Researcher: The binder covers a largely hydrophobic, helical patch on an XRE family transcriptional regulator with a cupin sensor, from Bacteroidota.

The target sequence is: MQEDILLQISSRLRETRKSQGITLQELANRAEVSKALISQIENNRTIPSLLVLINLIRSLGVDLNVFFEELANGAGNSRVLLRRSDEYQTFYKEDVREFAYRRILTKTVGGVPMDVVLLELQPRARRNKPIKTEAFEFKFLIRGEVEYIIGDEVHHLREGDSLFFDGRIPHRPANLTDSDALMLVFYFFVDKA

The starting minibinder, 86 residues long, is: LSEAEDIIALIMRYGKKVIAIIEDYFRRHREASAMGSGPGVKALKRMLKQELDRKLDKHWRRFFRELREIKRRGREEMDRRFKNYD

This is the structural model for those sequences.
């Protein structure tokens, strides 16, 4: 794992330099270090001091906050994440048992926290009052039918339909049928305004 | 939390600390420059740079120590799980 984080640092530096069309010599001039040192760092042959690393990042015009955020996202993300369906944990919001959530994953991508769930609505399930979520929401209807009241608008979803909306608008889902409904749901969380 | 979540938290916490150290250095370097350009100011700027180097080196070593600890705990957890299934 030490090699993984160092490889990610080296890779990010090289990729950023190349994407800007900057040669090793040009970066060396900007950062006031030798070309040989940059080559060693990019090829993971030496571990740079933090001061040298910061000089290289700044010489590439990269914001340090962005660099560390991208490094954290890369270090925390396997390039491949497999979840088996028997790993999904069931939970409920506001003790409403007619709405069963199974969490597929929770992840931050590009600084955006997101949650991916399966949402099952029992026959005739509905909420008594509107809800608000500090997130944009994407719904894909796998099975059944669902009605969404979003603000003053009524939207009917059938199998295969999708819906994308700002969850901060008061909304209520309902299953007005005698069969289960199942949705795949993405939440893209927003920061407090 | 998973090993990946611990590493994310470490990097984010570490990044904030590093940025604060650098911002403090630049603020103090600017203040020194406002005092003039004589030999005393030059000596002050050298001292600030040495302090920056020392702080950054200390925290870099700490970062790798904490990263090794996270990895060690993850290995022990995997070894425990493997043993429990055998």
């Amino acid at each position: 794992m030490q090699e993984d984080i160092l490889l990610q640092i080296s890779s990010r530096l090289r990729e950023t330099r190349k994407s800007q069309g900057i040669t090793l010599q040009e970066l060396a001039n900007r950062a006031e270090v030798s070309k040989a040192l940059i080559s060693q760092i990019e090829n993971n042959r030496t571990i740079p001091s933090l001061l040298v690393l910061i000089n290289l990042i700044r010489s590439l015009g990269v914001d340090l906050n962005v660099f560390f955020e991208e490094l954290a996202n890369g270090a925390g993300n396997s390039r491949v994440l497999l979840r088996r369906s028997d790993e999904y944990q069931t939970f409920y919001k506001e003790d409403v048992r007619e709405f069963a959530y199974r969490r597929i994953l929770t992840k931050t991508v590009g600084g955006v926290p997101m949650d991916v769930v399966l949402l099952e609505l029992q026959p005739r399930a509905r909420r008594n009052k509107p809800i608000k979520t500090e997130a944009f929401e994407f719904k894909f209807l796998i099975r059944g039918e669902v009605e969404y009241i979003i603000g003053d608008e009524v939207h009917h979803l059938r199998e295969g339909d999708s819906l994308f909306f700002d969850g901060r608008i008061p909304h209520r889902p309902a299953n007005l049928t005698d069969s289960d409904a199942l949705m795949l749901v993405f939440y893209f969380f927003v920061d407090k305004a | 939390l998973s090993e990946a979540e611990d590493i994310i938290a470490l990097i984010m916490r570490y990044g904030k600390k590093v940025i604060a150290i650098i911002e403090d250095y630049f603020r103090r370097h600017r203040e020194a420059s406002a005092m003039g350009s004589g030999p005393g100011v030059k000596a002050l700027k050298r001292m600030l740079k040495q302090e920056l180097d020392r702080k950054l080196d200390k925290h870099w070593r700490r970062f790798f120590r904490e990263l090794r600890e996270i990895k060690r705990r993850g290995r022990e957890e995997m070894d425990r799980r493997f043993k429990n299934y055998d």

How do they meet?

Modeller: The binder's first helix lies across target residues including L50, I54, F68 and A72, while its second meets I5, L6 and the stretch around L51. All structures and binding changes here are computed, with no measurement to confirm them. Each variant is compared with the incumbent, the best design so far.

Researcher: Binder L67, in the second helix, rests on target I5. What is the expected outcome of L67R?

Modeller: Probably greatly diminished binding. The variant has no reliable docked position, perhaps because a charged side chain suits this nonpolar neighbour poorly.

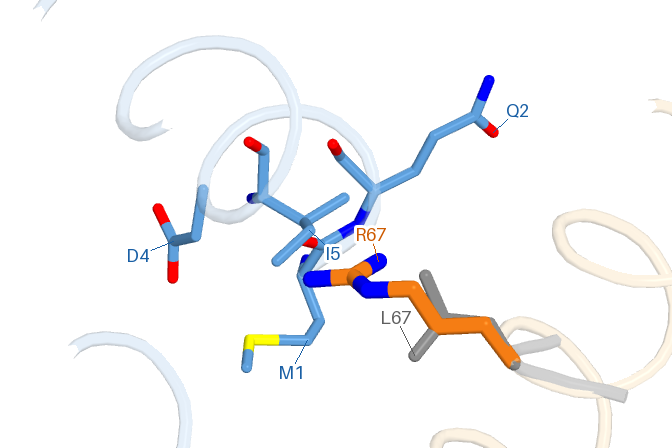
L67R laid onto the earlier pose, with the old side chain gray, the new one orange, and target M1, Q2, D4 and I5 blue. In every panel, a dashed line is a polar contact in that particular model; the text goes by what most predictions agree on, which may be fewer bonds.

Researcher: Binder I22, in the first helix, touches target I54. Would I22V be worth keeping?

Modeller: Yes, predicted binding improves, and this becomes the incumbent. V22 meets target L64, while binder Y14 gains target F68 and binder D53 gains target L51. The smaller side chain may let the helices settle more snugly.

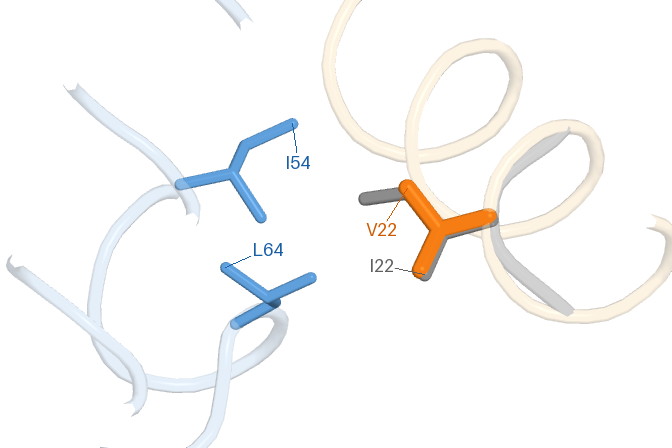
I22V near target I54 and L64, with the old binder laid onto the new pose.

Researcher: Binder F63, in the second helix, leans on target I5. After F63I, does the binder bind more or less avidly?

Modeller: Far less avidly, the prediction suggests, and no dependable binding arrangement emerges. Isoleucine is also hydrophobic, so the ring's reach or shape may matter.

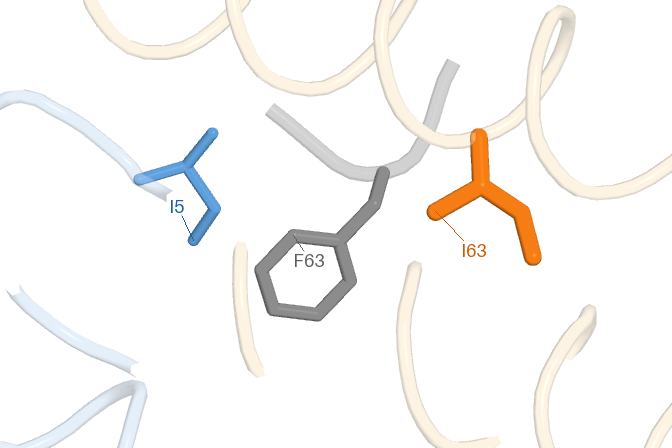
F63I beside target I5.

Researcher: Binder K49, in the second helix, lies against target L51. What does K49Y do to binding?

Modeller: It is predicted to strengthen it, so it carries forward. Y49 still touches L51, though binder L67 loses target I5. An aromatic ring plausibly covers leucine better than a flexible, charged lysine does.

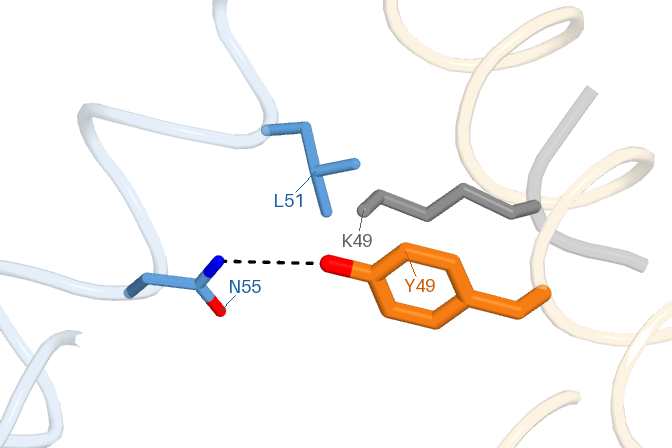
K49Y with target L51 and N55.

Researcher: Binder L56, in the second helix, nestles among target L50, L51 and I54. Does L56F help, hurt or make no difference?

Modeller: It hurts predicted binding. F56 keeps those partners, but contacts shift elsewhere: binder V18 loses target L50, for example, and binder L52 loses target L51. The bulkier ring may push its neighbours away.

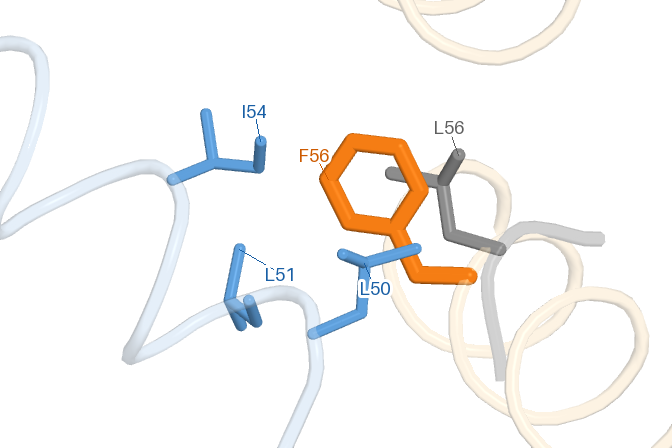
L56F among target L50, L51 and I54.

Researcher: Binder D79, in the second helix, forms a salt bridge with target R103. Binder F82, in the following loop, touches target F91, K93, V117 and Y187, with a backbone hydrogen bond to K93. What is expected from D79E with F82R?

Modeller: Probably unchanged binding, so the incumbent stays. E79 has no lasting partner. R82 hydrogen-bonds to target T106 and forms a salt bridge with D115, but lies against the like-charged R103. Binder N84 and Y85 also gain contacts, so gains and losses may cancel.

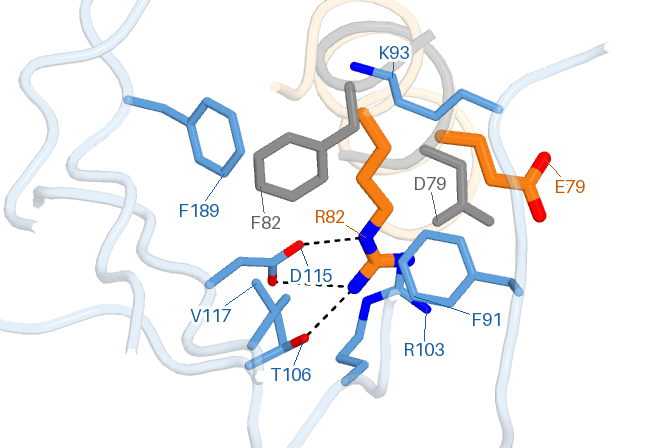
D79E and F82R with target F91, K93, R103, T106, D115, V117 and F189.

Researcher: Binder D53, in the second helix, touches target L51. Would D53I be worth adopting?

Modeller: No, predicted binding declines. I53 still meets L51, but binder L52 loses that contact, and the binder's terminal loop changes some partners. A branched side chain may disturb the local fit despite being more hydrophobic.

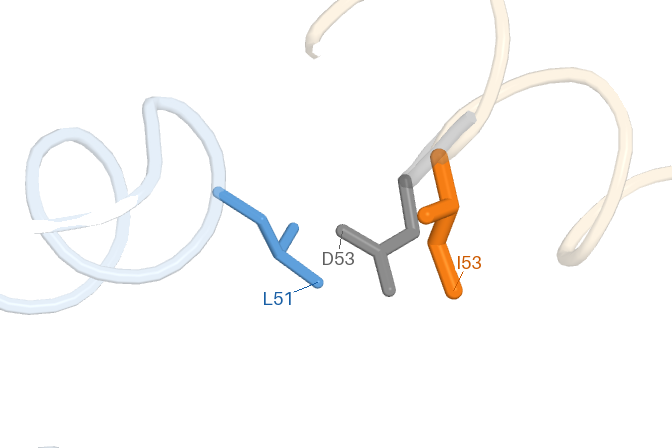
D53I beside target L51.

Researcher: Binder R68, in the second helix, has no persistent target contact. Is binding tighter or looser after R68V?

Modeller: Much looser, by the prediction. V68 also lacks a partner, and binder W60 loses target S49 while other contacts form. The contacts do not explain so large a drop. Lost charge or valine's weaker preference for helices might contribute.

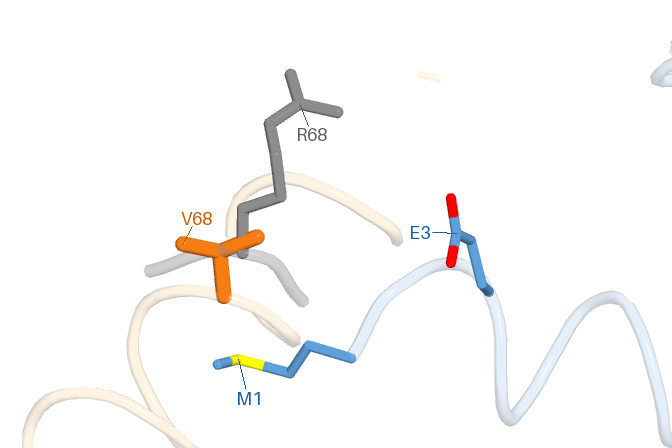
R68V with target M1 and E3.

Researcher: In the binder's second helix, L56 contacts target L50, L51 and I54, and R81 rests on target F189. What do L56N and R81Y together do?

Modeller: They sharply weaken predicted binding, leaving no trustworthy pose. Polar asparagine in a hydrophobic cluster is a plausible cause, but the two replacements cannot be judged separately.

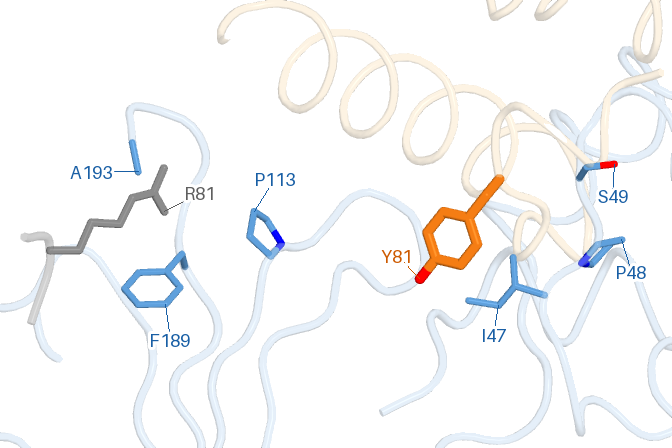
R81Y laid onto the earlier pose, with target I47, P48, S49, P113, F189 and A193.

Researcher: Binder K83, in the terminal loop, grazes target K93 and E94. How does K83T rate?

Modeller: Neutral for predicted binding, so it is not kept. T83 makes a backbone hydrogen bond to target K93, and binder Y85 makes one to target Y101, while binder M78 loses target D115. Such bonds may gain little over bonds to water.

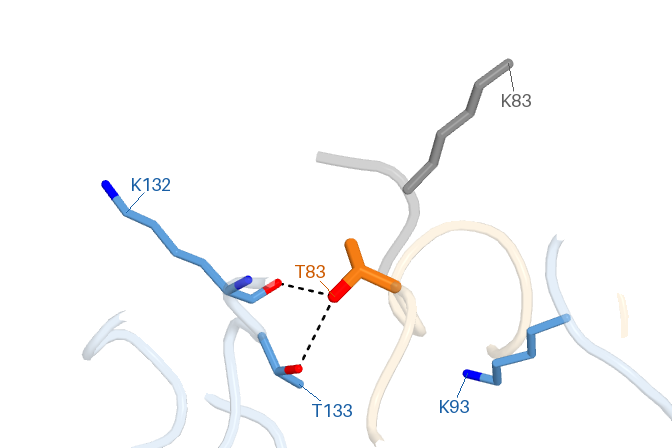
K83T near target K93, K132 and T133, with the old binder laid onto the new pose.

Researcher: Binder L52, in the second helix, presses on target L51. What should be expected of L52V?

Modeller: Probably much weaker binding. V52 only brushes L51, binder Y14 loses target L50 and F68, and binder W60 loses target S49. Valine seems too short to support the surrounding packing.

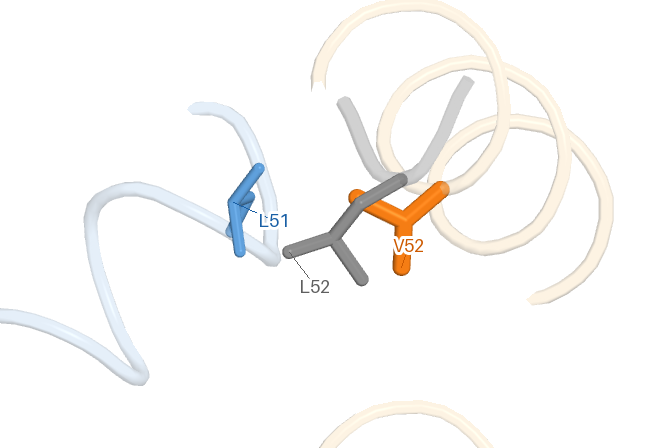
L52V beside target L51.

Researcher: Back at binder R68, with no steady target partner, would R68K be worth keeping?

Modeller: Not especially; predicted binding barely changes, and K68 finds no partner either. Compared with valine, lysine preserves a long, positive, helix-friendly side chain, and any of those traits could matter.

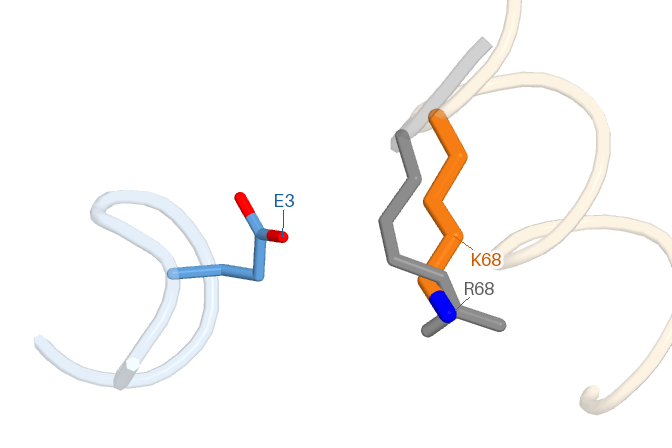
R68K with target E3.

Researcher: Binder Y14, in the first helix, touches target L50 and F68. Does Y14K make binding more or less avid?

Modeller: Apparently neither in the prediction, so tyrosine stays. K14 holds no regular contact, while binder I19 picks up target F68, which may partly compensate.

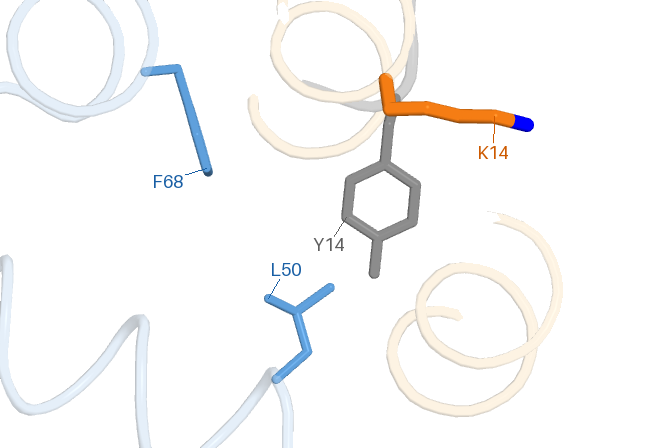
Y14K with target L50 and F68.

Researcher: Binder F26, in the first helix, lies against target R58. What does F26D do to binding?

Modeller: It strengthens modelled binding and joins the incumbent. D26 forms a salt bridge with R58, suggesting that this arginine is better served by an opposite charge than by a ring.

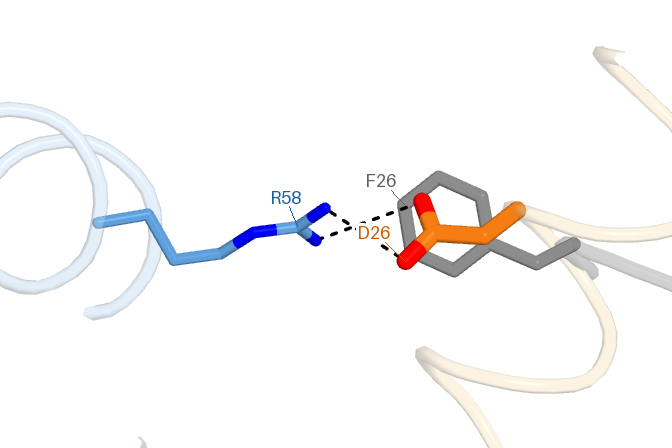
F26D beside target R58.

Researcher: Binder V18, in the first helix, now contacts target L50, I54 and F68. Is V18A helpful, harmful or neutral?

Modeller: Neutral, as computed, and the incumbent stands. A18 just skims L50. Other contacts are traded, with binder V22 losing target L64 and binder F64 gaining target I47, so valine's extra bulk seems dispensable.

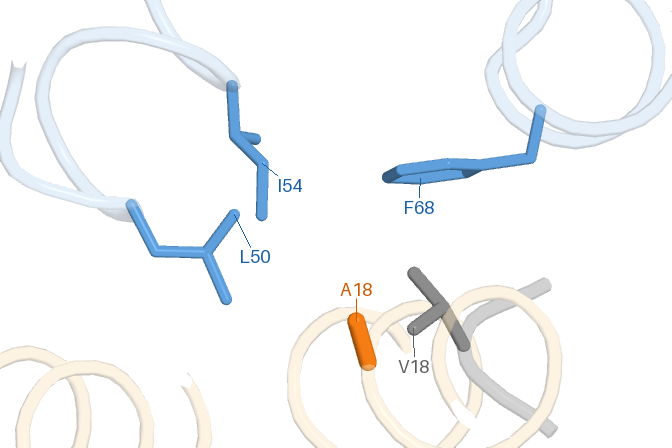
V18A with target L50, I54 and F68.

Researcher: Binder L56 still sits against target L50, L51 and I54. What is the expected outcome of L56I?

Modeller: Probably a large loss of binding. I56 retains only L50, and binder Y49 loses a hydrogen bond that it makes to target N55 in the incumbent. Isoleucine matches leucine's size but branches nearer the backbone, so shape appears decisive.

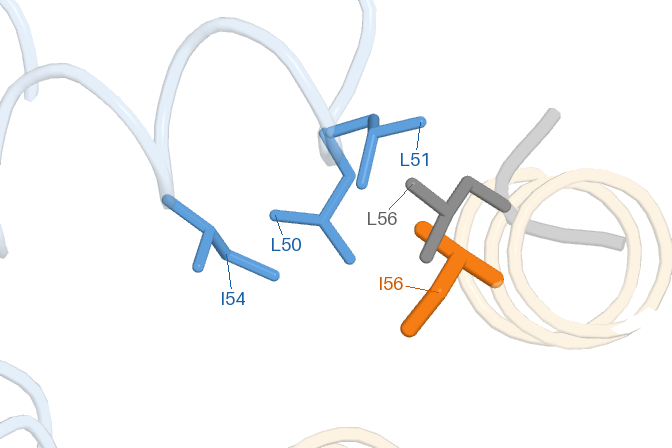
L56I with target L50, L51 and I54.

Researcher: In the binder's first helix, I8 touches target A72 and G76, and V18 touches target L50, I54 and F68. Would I8K with V18A be worth keeping?

Modeller: Yes, predicted binding improves, and both carry forward. K8 keeps A72 and hydrogen-bonds to target N73, A18 hardly reaches L50, and binder K71 gains a salt bridge with target E3. Since V18A alone is neutral, I8K probably supplies the benefit, perhaps through its polar tip, though it may depend on the pairing.

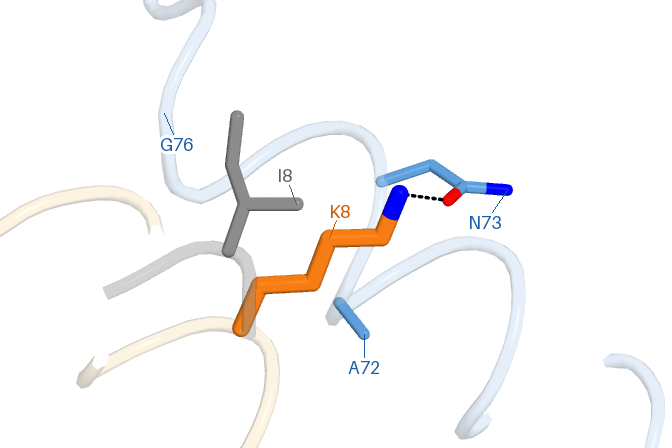
I8K with target A72, N73 and G76.

Researcher: Which design is best overall?

Modeller: The one carrying I8K, V18A, I22V, F26D and K49Y. It is predicted to bind far better than the start, with a confidently modelled interface.

Its sequence is: LSEAEDIKALIMRYGKKAIAIVEDYDRRHREASAMGSGPGVKALKRMLYQELDRKLDKHWRRFFRELREIKRRGREEMDRRFKNYD

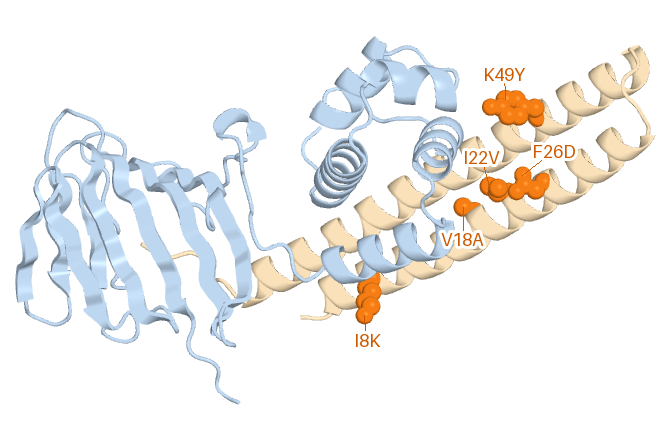
The whole final complex, with the target pale blue, the binder pale orange, and side chains that differ from the start as orange spheres.

Researcher: What does this target want from a binder?

Modeller: The predictions favor a closely fitted hydrophobic centre over target L50, L51 and I54. On the binder, that means leucine at 52 and 56, tyrosine at 49 and the compact valine at 22. Binder W60 also lies on this patch and hydrogen-bonds to the backbone of target P48, while binder I11, M12 and I19 extend the nonpolar face, though no variant tests those four.

Around that centre, they favor polar partners: aspartate at binder 26 for target R58, and probably lysine at binder 8 for target N73. Binder positions 14, 18 and 83 tolerate the replacements tried.

They disfavor reshaping binder L56, shortening L52, putting isoleucine at 53 or 63, and putting arginine at 67. At binder 68 they favor arginine or lysine over valine, even without a steady target contact.